Antibody variants against the FCP1 homology domain of TIM50

A tyrosine on a helix of TIM50 lay against the antibody's third heavy-chain loop, in a mostly helical site lined with other aromatic rings, a glutamine, a proline and several charged residues. The target was the FCP1 homology domain of this mitochondrial import translocase subunit from Yarrowia lipolytica, and the binder was an Fv. None of these antibodies was made or assayed, so structures and binding effects alike are predictions.

Target sequence: PYQRPLTLVIALDDLLVHQEWSREHGWRVAKRPGVDYFLGYLGQYYEIVLFSSQYMANCEKLIMKLDPYHAWFSHVLTREHTTYEDGKLVKDLSLMNRDMGKIIIIDPDTGCTMKQPENSIPIEPWKGTPGDKELVKLIPFLEWL

Starting Fv: VH: QVQLQESGPGLVKPSETLSLTCTVSGFSLSRRGVHWVRQAPGKGLEWLGVIFSKGYTRYNTPFTSRLTISVDTSKNQFSLKLSSVTAADTAVYYCARPEHLALHHWGQGTLVTVSS VL: EIVLTQSPDFQSVTPKEKVTITCRASQSVDFILHWYQQKPDQSPKLLIKHATTLLSGIPSRFSGSGSGTDFTLTINSLEAEDAATYYCQQSLEVPMTFGQGTKLEIK

The predicted pose of the binder on its target:
Amino acid sequence: PYQRPLTLVIALDDLLVHQEWSREHGWRVAKRPGVDYFLGYLGQYYEIVLFSSQYMANCEKLIMKLDPYHAWFSHVLTREHTTYEDGKLVKDLSLMNRDMGKIIIIDPDTGCTMKQPENSIPIEPWKGTPGDKELVKLIPFLEWL
Amino acid sequence: QVQLQESGPGLVKPSETLSLTCTVSGFSLSRRGVHWVRQAPGKGLEWLGVIFSKGYTRYNTPFTSRLTISVDTSKNQFSLKLSSVTAADTAVYYCARPEHLALHHWGQGTLVTVSS
Amino acid sequence: EIVLTQSPDFQSVTPKEKVTITCRASQSVDFILHWYQQKPDQSPKLLIKHATTLLSGIPSRFSGSGSGTDFTLTINSLEAEDAATYYCQQSLEVPMTFGQGTKLEIK
């Protein structure tokens, strides 16, 4: 039997994309610079799991645009997979049927990661700033692990 | 230890397609992708593109219409095809594999000359 | 695209002297800047990654410094075998780019 690789759990909103509403244009979505390179490079080292706090019905189209050939995300988890604790939606890593010592989560919303903060890598929310380079800068650190 | 070896024809006629293969060998590294870099005689290094082991590619902007990089993971073999070549495509072609974003492992390079 | 400009293009240096080669990036590359040595008819060889990290097996006379846009490769006591062309390279942003190279010769 194969031993599973390290698991990288990543958020959708304000990590890979940024969504804003305006009266003139409705919802608009920006894709973070470097996201394709980040996913492609780290997919060589990690099982990548997308974990969004949105319901699947609300993010399905966006996920398909990010991964149109189903090449990057081994699994997609959504709000249906969160637990509710202390009035907050929590991404509880213990429920993933994976070795806890081999899971890393990146989510700019620290409230979602409160059950296993030791597995979390801090990152600031991306608000659509062009030319952002923070995803690719994480690669050497994540490859080292 | 990771080893890379480029191979292909040394001579290609103008307007034809340049085809190269990079064979990778070494302990447990079959899952990593490669970069392609070339160097015209007497000139500097020019990044051509990258392929990840699952087949996702990115090409340098001037080459997006002519360059195809592909992979056969069962053979640990990567391929480069450059169409519609001219004398300007004469170069030593390298494949390289990164560690921590830096190009740590390089093949020996293979010279391709574009000439009638 | 991030342009890397090296200085000087060419330098003739006496053995045992200190050599400094600079690389300036058109945009910040943070620490994701690497240095390569290429001897005639050989493949490039990685010397320093991430601006300052010396690769195993590279002599300690080589060092790197800088971050952001300004980087320096230093050879503290030049040896004859250091005659080569040196390239900086950034890998923070696609397309990845190299400096134009600095050719180093021994007087």

Numbering runs sequentially along each chain, with no antibody scheme applied. At the start, that tyrosine, target Tyr41, touched heavy-chain Phe52, Pro98 and Leu101. The heavy chain also reached target Asp36, Gln44, Tyr45 and the stretch around Pro140, while the light chain lay over Tyr37, Lys133 and Lys137.

The heavy-chain His100Gln variant was predicted to be a stronger binder than the starting design. In CDR-H3, the histidine had rested against target Pro140, Glu143 and Trp144, with a backbone hydrogen bond to Glu143. Glutamine gave up Trp144 but added a hydrogen bond to the Pro140 backbone and a backbone hydrogen bond to Tyr41. Its flexible amide probably reached a polar partner that the ring could not. This became the current lead.

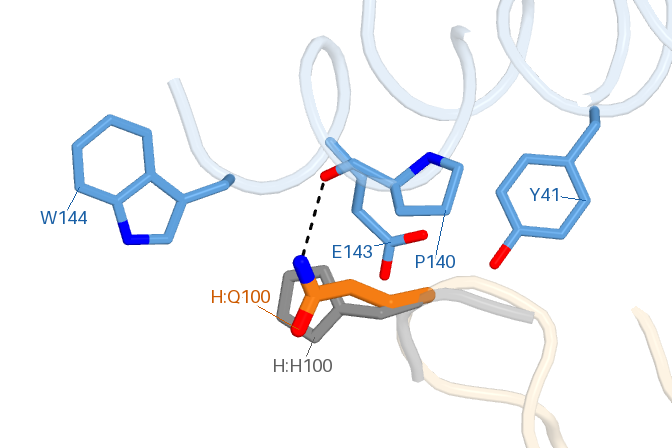
Heavy-chain His100Gln, with the old side chain gray, the new one orange, and target Tyr41, Pro140, Glu143 and Trp144 blue. Dashes in these pictures mark polar contacts in a single prediction; the description keeps to bonds found in a majority of the models.

With heavy-chain Ser53Leu, Tyr56Asn and Pro98Tyr and light-chain Gln27Glu in place, predicted binding stayed about level. Leu53 kept the backbone hydrogen bond to target Gln44, and Tyr98 bonded to the same glutamine while still lying on Tyr41. Glu27 turned a hydrogen bond with target Lys133 into a salt bridge, but the smaller Asn56 lost Asp36 and held only Trp72. Gains and losses may have cancelled, and none of these mutations was kept.

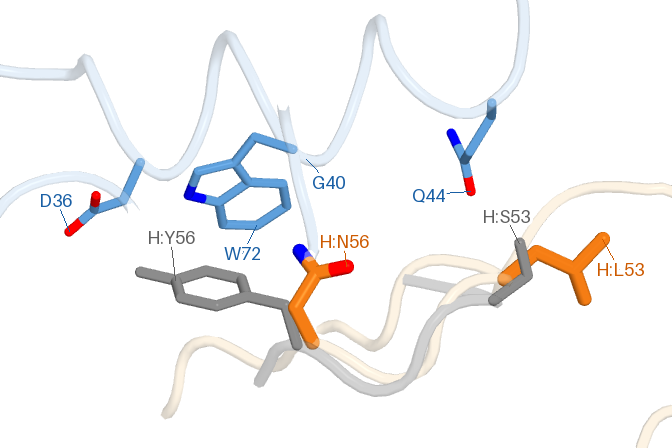
Heavy-chain Tyr56Asn and Ser53Leu with target Asp36, Gly40, Gln44 and Trp72.

When heavy-chain Ser53Pro was introduced into the current lead, modelled binding held steady. This CDR-H2 position exchanged its backbone hydrogen bond to target Gln44 for packing against the same residue, apparently an even trade. Nearby, heavy-chain Lys54 reached target Ala71 and heavy-chain Tyr56 left Trp72. The lead was unchanged.

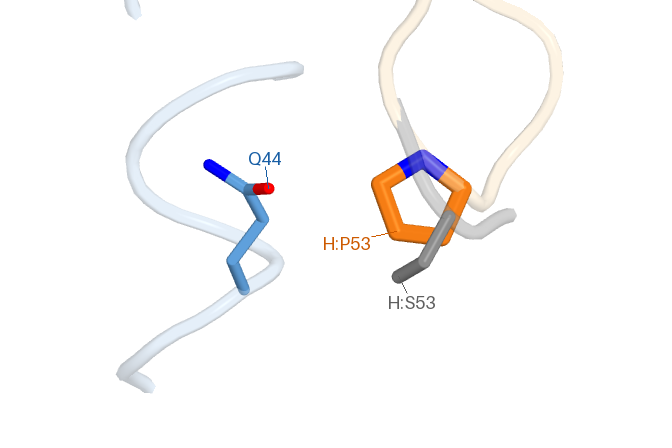
Heavy-chain Ser53Pro beside target Gln44.

Together, heavy-chain Ser53Arg, Tyr56Lys and Gln100His and light-chain Asp30Glu sharply decreased predicted affinity and were set aside. The Fv could no longer be placed reliably, so only the old contacts offered clues. The design undid the favorable glutamine, removed the ring lying against target Asp36 and Trp72, and lengthened the acid paired with Lys137. Any of these, or the added positive charge in CDR-H2, could have contributed.

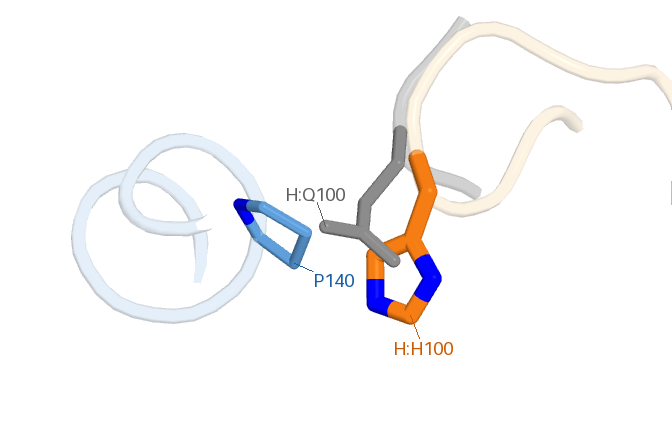
Heavy-chain Gln100His near target Pro140, with the old binder laid onto the new pose.

In the prediction, heavy-chain Gly33Ala, Arg58Glu and Pro98Thr with light-chain Met96Leu made binding slightly stronger. Thr98 stayed against target Tyr41 and added a hydrogen bond that a proline side chain cannot offer. Ala33 preserved a backbone bond to target Gln44, although heavy-chain Ser53 lost its own, and Leu96 only grazed Tyr37, where methionine had packed. Arg58, initially paired with target Asp36, had no stable contact in the current lead, and neither did Glu58. The threonine hydroxyl was a plausible but unisolated source of the gain, and all four mutations were carried forward.

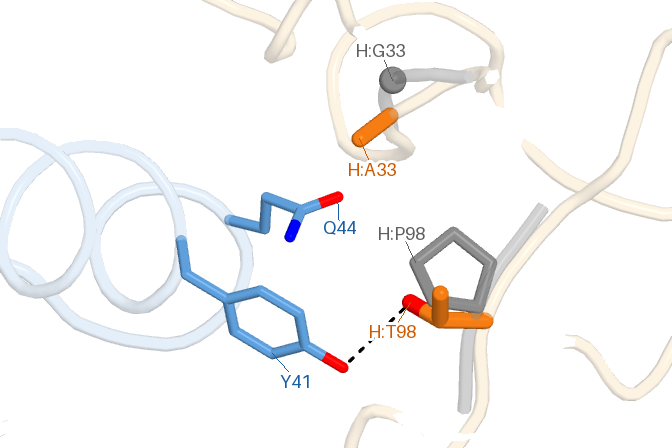
Heavy-chain Pro98Thr and Gly33Ala with target Tyr41 and Gln44.

As a variant of the current lead, the design with heavy-chain Phe52Leu and Tyr56His and light-chain Phe31Gln and His50Phe was a far weaker predicted binder. It gave no trustworthy pose and was dropped. Phe52 had covered target Tyr37, Gly40, Tyr41 and Gln44, a broad patch that leucine might fill poorly. But Tyr56 had also lain on target Asp36 and Trp72, His50 had met Pro140, and Phe31 had brushed Lys137 and Pro140, so the damage could have been shared.

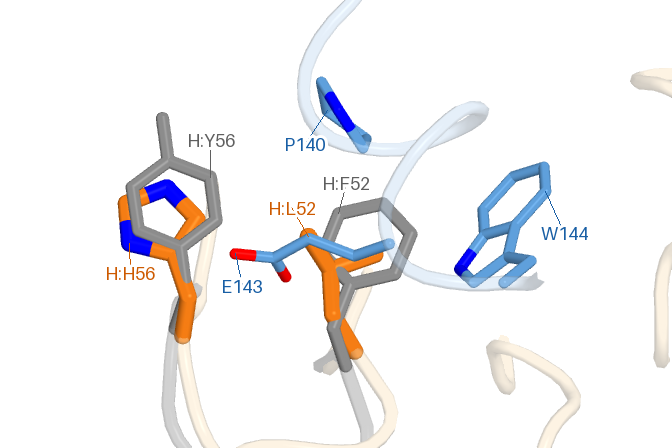
Heavy-chain Phe52Leu and Tyr56His with target Pro140, Glu143 and Trp144, the old binder superposed on the new pose.

With heavy-chain Thr98Tyr, Glu99Tyr and Gln100Trp in place, computed binding fell steeply, and the lead stood. Thr98 and Gln100 had hydrogen-bonded to target Tyr41 and the Pro140 backbone, while Glu99 had hardly touched the target. The new pose was too uncertain to interpret. Tyr98 had been tolerated earlier in different company, so the trouble may have been the other two rings, or the bulk of three in a row.

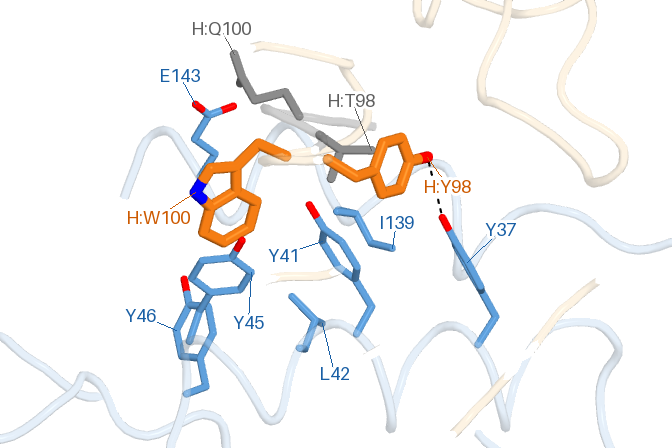
Heavy-chain Gln100Trp and Thr98Tyr among target Tyr37, Tyr41, Tyr45, Ile139 and Glu143.

When heavy-chain Leu103Phe was introduced, predicted binding held steady. Neither side chain made a lasting contact with the target from this part of CDR-H3, which probably explained the indifference, despite small shifts elsewhere. Leucine was retained.

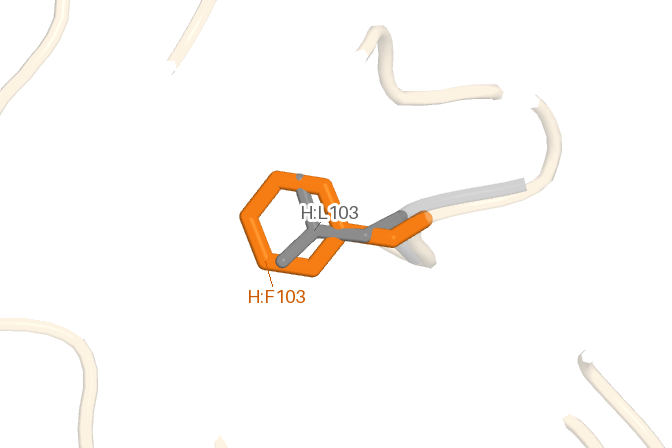
Heavy-chain Leu103Phe, with no target residue close enough to draw.

Heavy-chain Phe52Trp and Lys54Ile with light-chain Leu92Met did not appreciably alter the expected affinity and were not kept. Tryptophan still covered target Tyr37, Gly40 and Tyr41, though not Gln44, and Ile54 gave up only glancing contacts with Gly43 and Ala71. Methionine lay along target Lys133, Val136 and Lys137 as leucine had. Both packing sites seemed to accept a side chain of similar character.

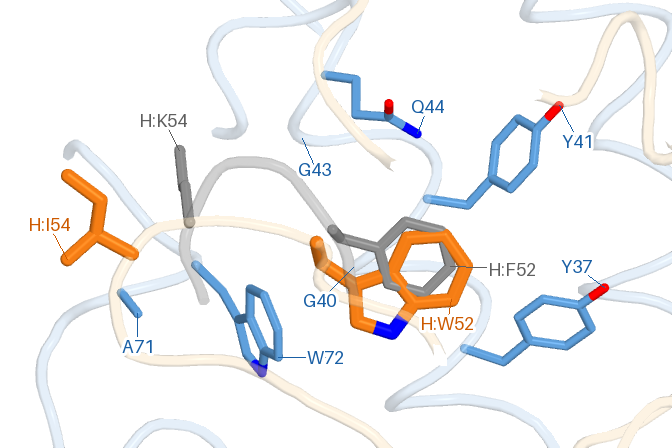
Heavy-chain Phe52Trp and Lys54Ile with target Tyr37, Gly40, Tyr41, Gln44 and Ala71.

By prediction, heavy-chain Thr98Val made binding essentially no different. Valine, nearly threonine's shape without the hydroxyl, kept the packing on target Tyr41 and lost the hydrogen bond. That bond was therefore probably worth little, or was offset by new contacts such as heavy-chain His35 against target Tyr37. Threonine stayed.

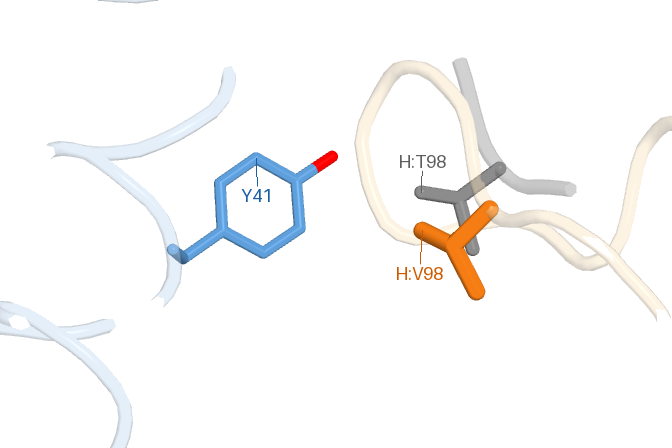
Heavy-chain Thr98Val beside target Tyr41.

The design with heavy-chain Arg31Lys and Ser53Pro and light-chain Val94Leu was predicted to be a slightly stronger binder than the current lead. Pro53 settled against target Gln44, which serine had by now only skimmed, and Lys31 brushed it where arginine had held nothing. Leu94 met target Tyr37 as valine had. Heavy-chain Arg32 gained a hydrogen bond to the Gln44 backbone, while light-chain Glu93 lost its salt bridge to target Lys133. A closer fit around Gln44 may have helped, but Ser53Pro alone had been neutral in an earlier lead, so no single mutation earned the credit. All three entered the current lead.

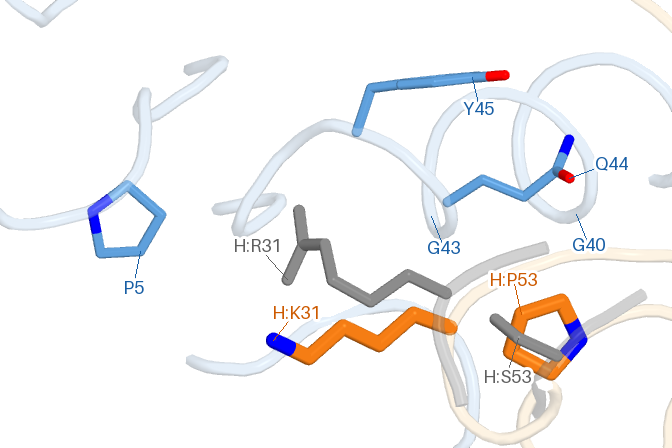
Heavy-chain Ser53Pro and Arg31Lys with target Pro5, Gly40, Gly43, Gln44 and Tyr45.

With heavy-chain Val34Ile and Gln100Leu and light-chain Leu55Gln and Leu92Ile in place, modelled binding stayed level. Leu100 lost the hydrogen bonds to target Pro140 and Tyr41 but reached Trp144, so nonpolar contact may have compensated. Ile92 held target Lys133 and Val136 and let go of Lys137. Positions 34 and 55 had no steady part in the interface before or after. Nothing was carried forward.

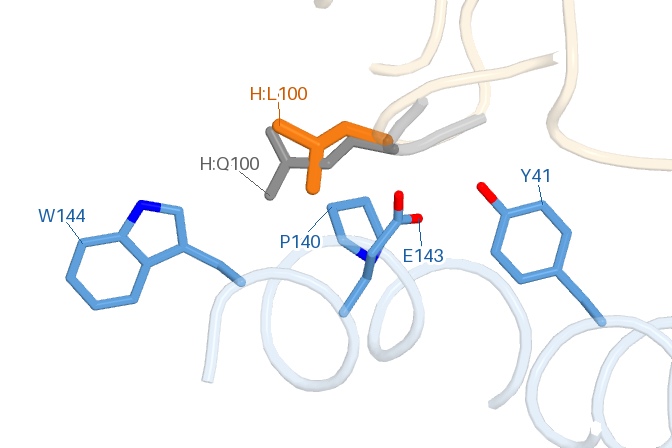
Heavy-chain Gln100Leu with target Tyr41, Pro140, Glu143 and Trp144.

When heavy-chain Thr98Ile and light-chain Leu92Gln and Leu96Met were introduced, predicted binding declined severely, leaving no dependable pose and the lead unchanged. Leu92 had rested on target Val136 and the flanking Lys133 and Lys137, whose long aliphatic stems may suit a polar amide less well. Ile98 also put extra bulk where threonine had bonded to Tyr41. Met96, replacing a leucine that barely reached Tyr37, had been present in earlier leads and seemed the least likely cause.

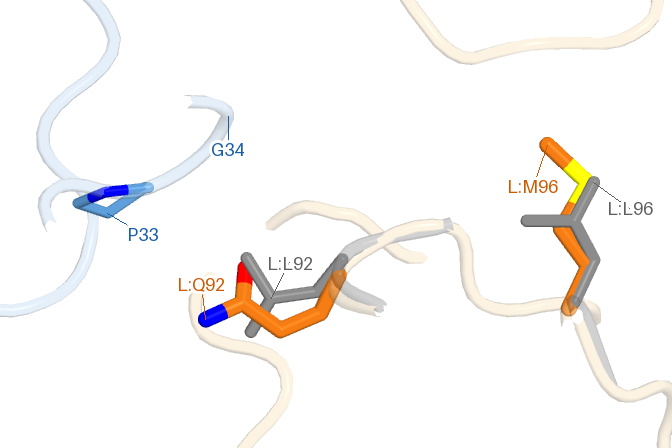
Light-chain Leu92Gln and Leu96Met with target Pro33 and Gly34, the old binder laid onto the new pose.

The light-chain Leu96Val mutation left computed affinity about the same and was not adopted. Shortening this CDR-L3 side chain removed a marginal touch on target Tyr37, so there was presumably little to lose.

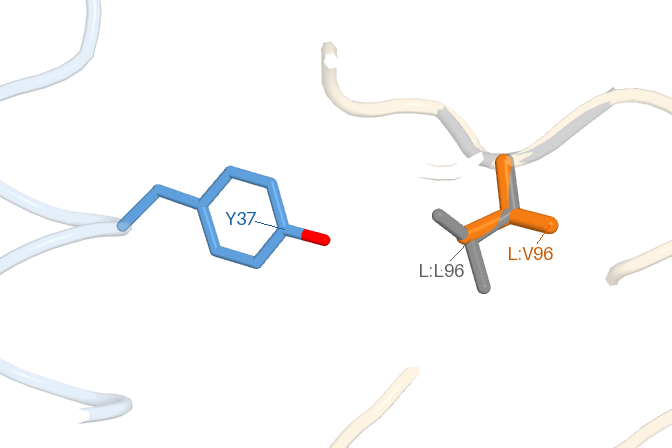
Light-chain Leu96Val near target Tyr37.

In the prediction, heavy-chain Thr98Ile with light-chain Ser28Asp, Asp30Tyr and His50Trp made binding weaker. Tyr30 still lay against target Lys137 but could not form the salt bridge, and Asp28 lost the backbone hydrogen bond to Lys133. Ile98 packed against Tyr41 without bonding to it. Trp50 stayed on target Pro140, while heavy-chain Gln100 lost its hold there, perhaps crowded out. These losses probably outweighed a restored salt bridge from light-chain Glu93 to Lys133, and the design was dropped.

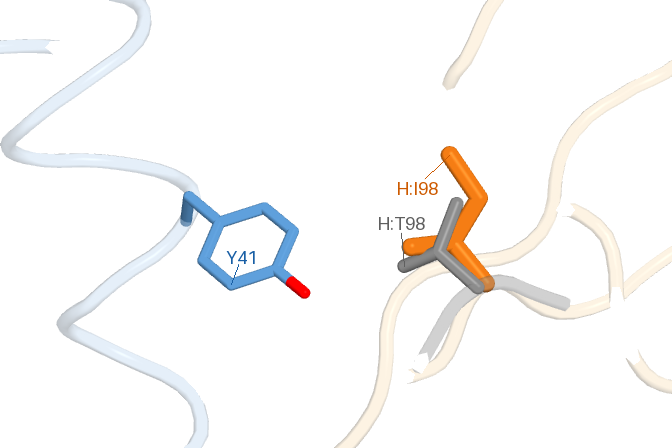
Heavy-chain Thr98Ile beside target Tyr41.

As a variant of the current lead, the design with heavy-chain Lys54Leu and Thr98Ile and light-chain Gln27Lys and Leu92Tyr was a much weaker predicted binder and was not kept. Lys54 had touched target Ala71, and Thr98 had bonded to Tyr41. Lys27 put a positive charge where glutamine had bonded to target Lys133, and Tyr92 may have been too large for leucine's place on Val136. Without a credible pose, these explanations remained conjecture.

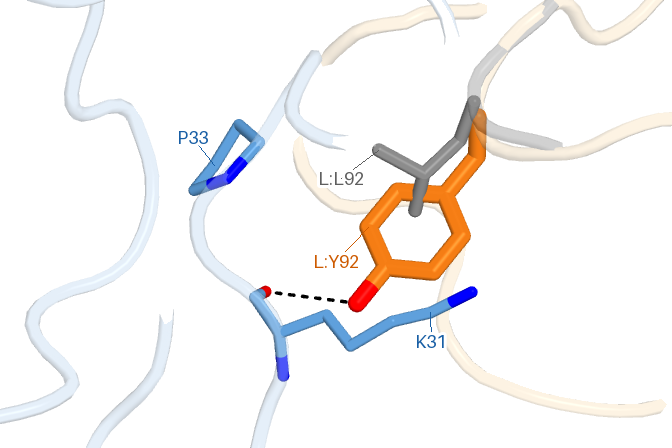
Light-chain Leu92Tyr with target Lys31 and Pro33, the old binder superposed on the new pose.

The best design overall carried heavy-chain Arg31Lys, Gly33Ala, Ser53Pro, Arg58Glu, Pro98Thr and His100Gln, with light-chain Val94Leu and Met96Leu. It was predicted to bind far better than the start, through a confidently modelled interface.

Final Fv: VH: QVQLQESGPGLVKPSETLSLTCTVSGFSLSKRAVHWVRQAPGKGLEWLGVIFPKGYTEYNTPFTSRLTISVDTSKNQFSLKLSSVTAADTAVYYCARTEQLALHHWGQGTLVTVSS VL: EIVLTQSPDFQSVTPKEKVTITCRASQSVDFILHWYQQKPDQSPKLLIKHATTLLSGIPSRFSGSGSGTDFTLTINSLEAEDAATYYCQQSLELPLTFGQGTKLEIK

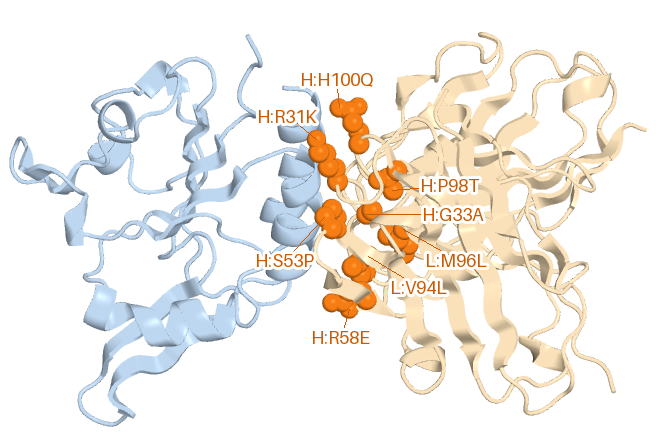
The whole final complex, with the target pale blue, the binder pale orange and side chains that differ from the start as orange spheres.

Around target Tyr37 and Tyr41, the predictions favored nonpolar cover: an aromatic ring at heavy-chain 52, the unvaried heavy-chain Leu101, and valine or leucine at light-chain 94. Target Gln44 was held by heavy-chain Arg32, Pro53 and the backbone of Ala33. The clearest single preference was glutamine over histidine at heavy-chain 100, facing target Pro140 and Glu143, although leucine was tolerated in combination. At heavy-chain 98, threonine and valine served equally. Along target Lys133, Val136 and Lys137, the favored designs kept leucine, methionine or isoleucine at light-chain 92 and aspartate at light-chain 30.

What the predictions disfavored was less certain, because every losing design combined several mutations. The features to avoid on that evidence were a run of large aromatics in CDR-H3, isoleucine at heavy-chain 98, glutamine or tyrosine at light-chain 92, replacement of light-chain Asp30 or His50, and the loss of heavy-chain Phe52 and Tyr56 together.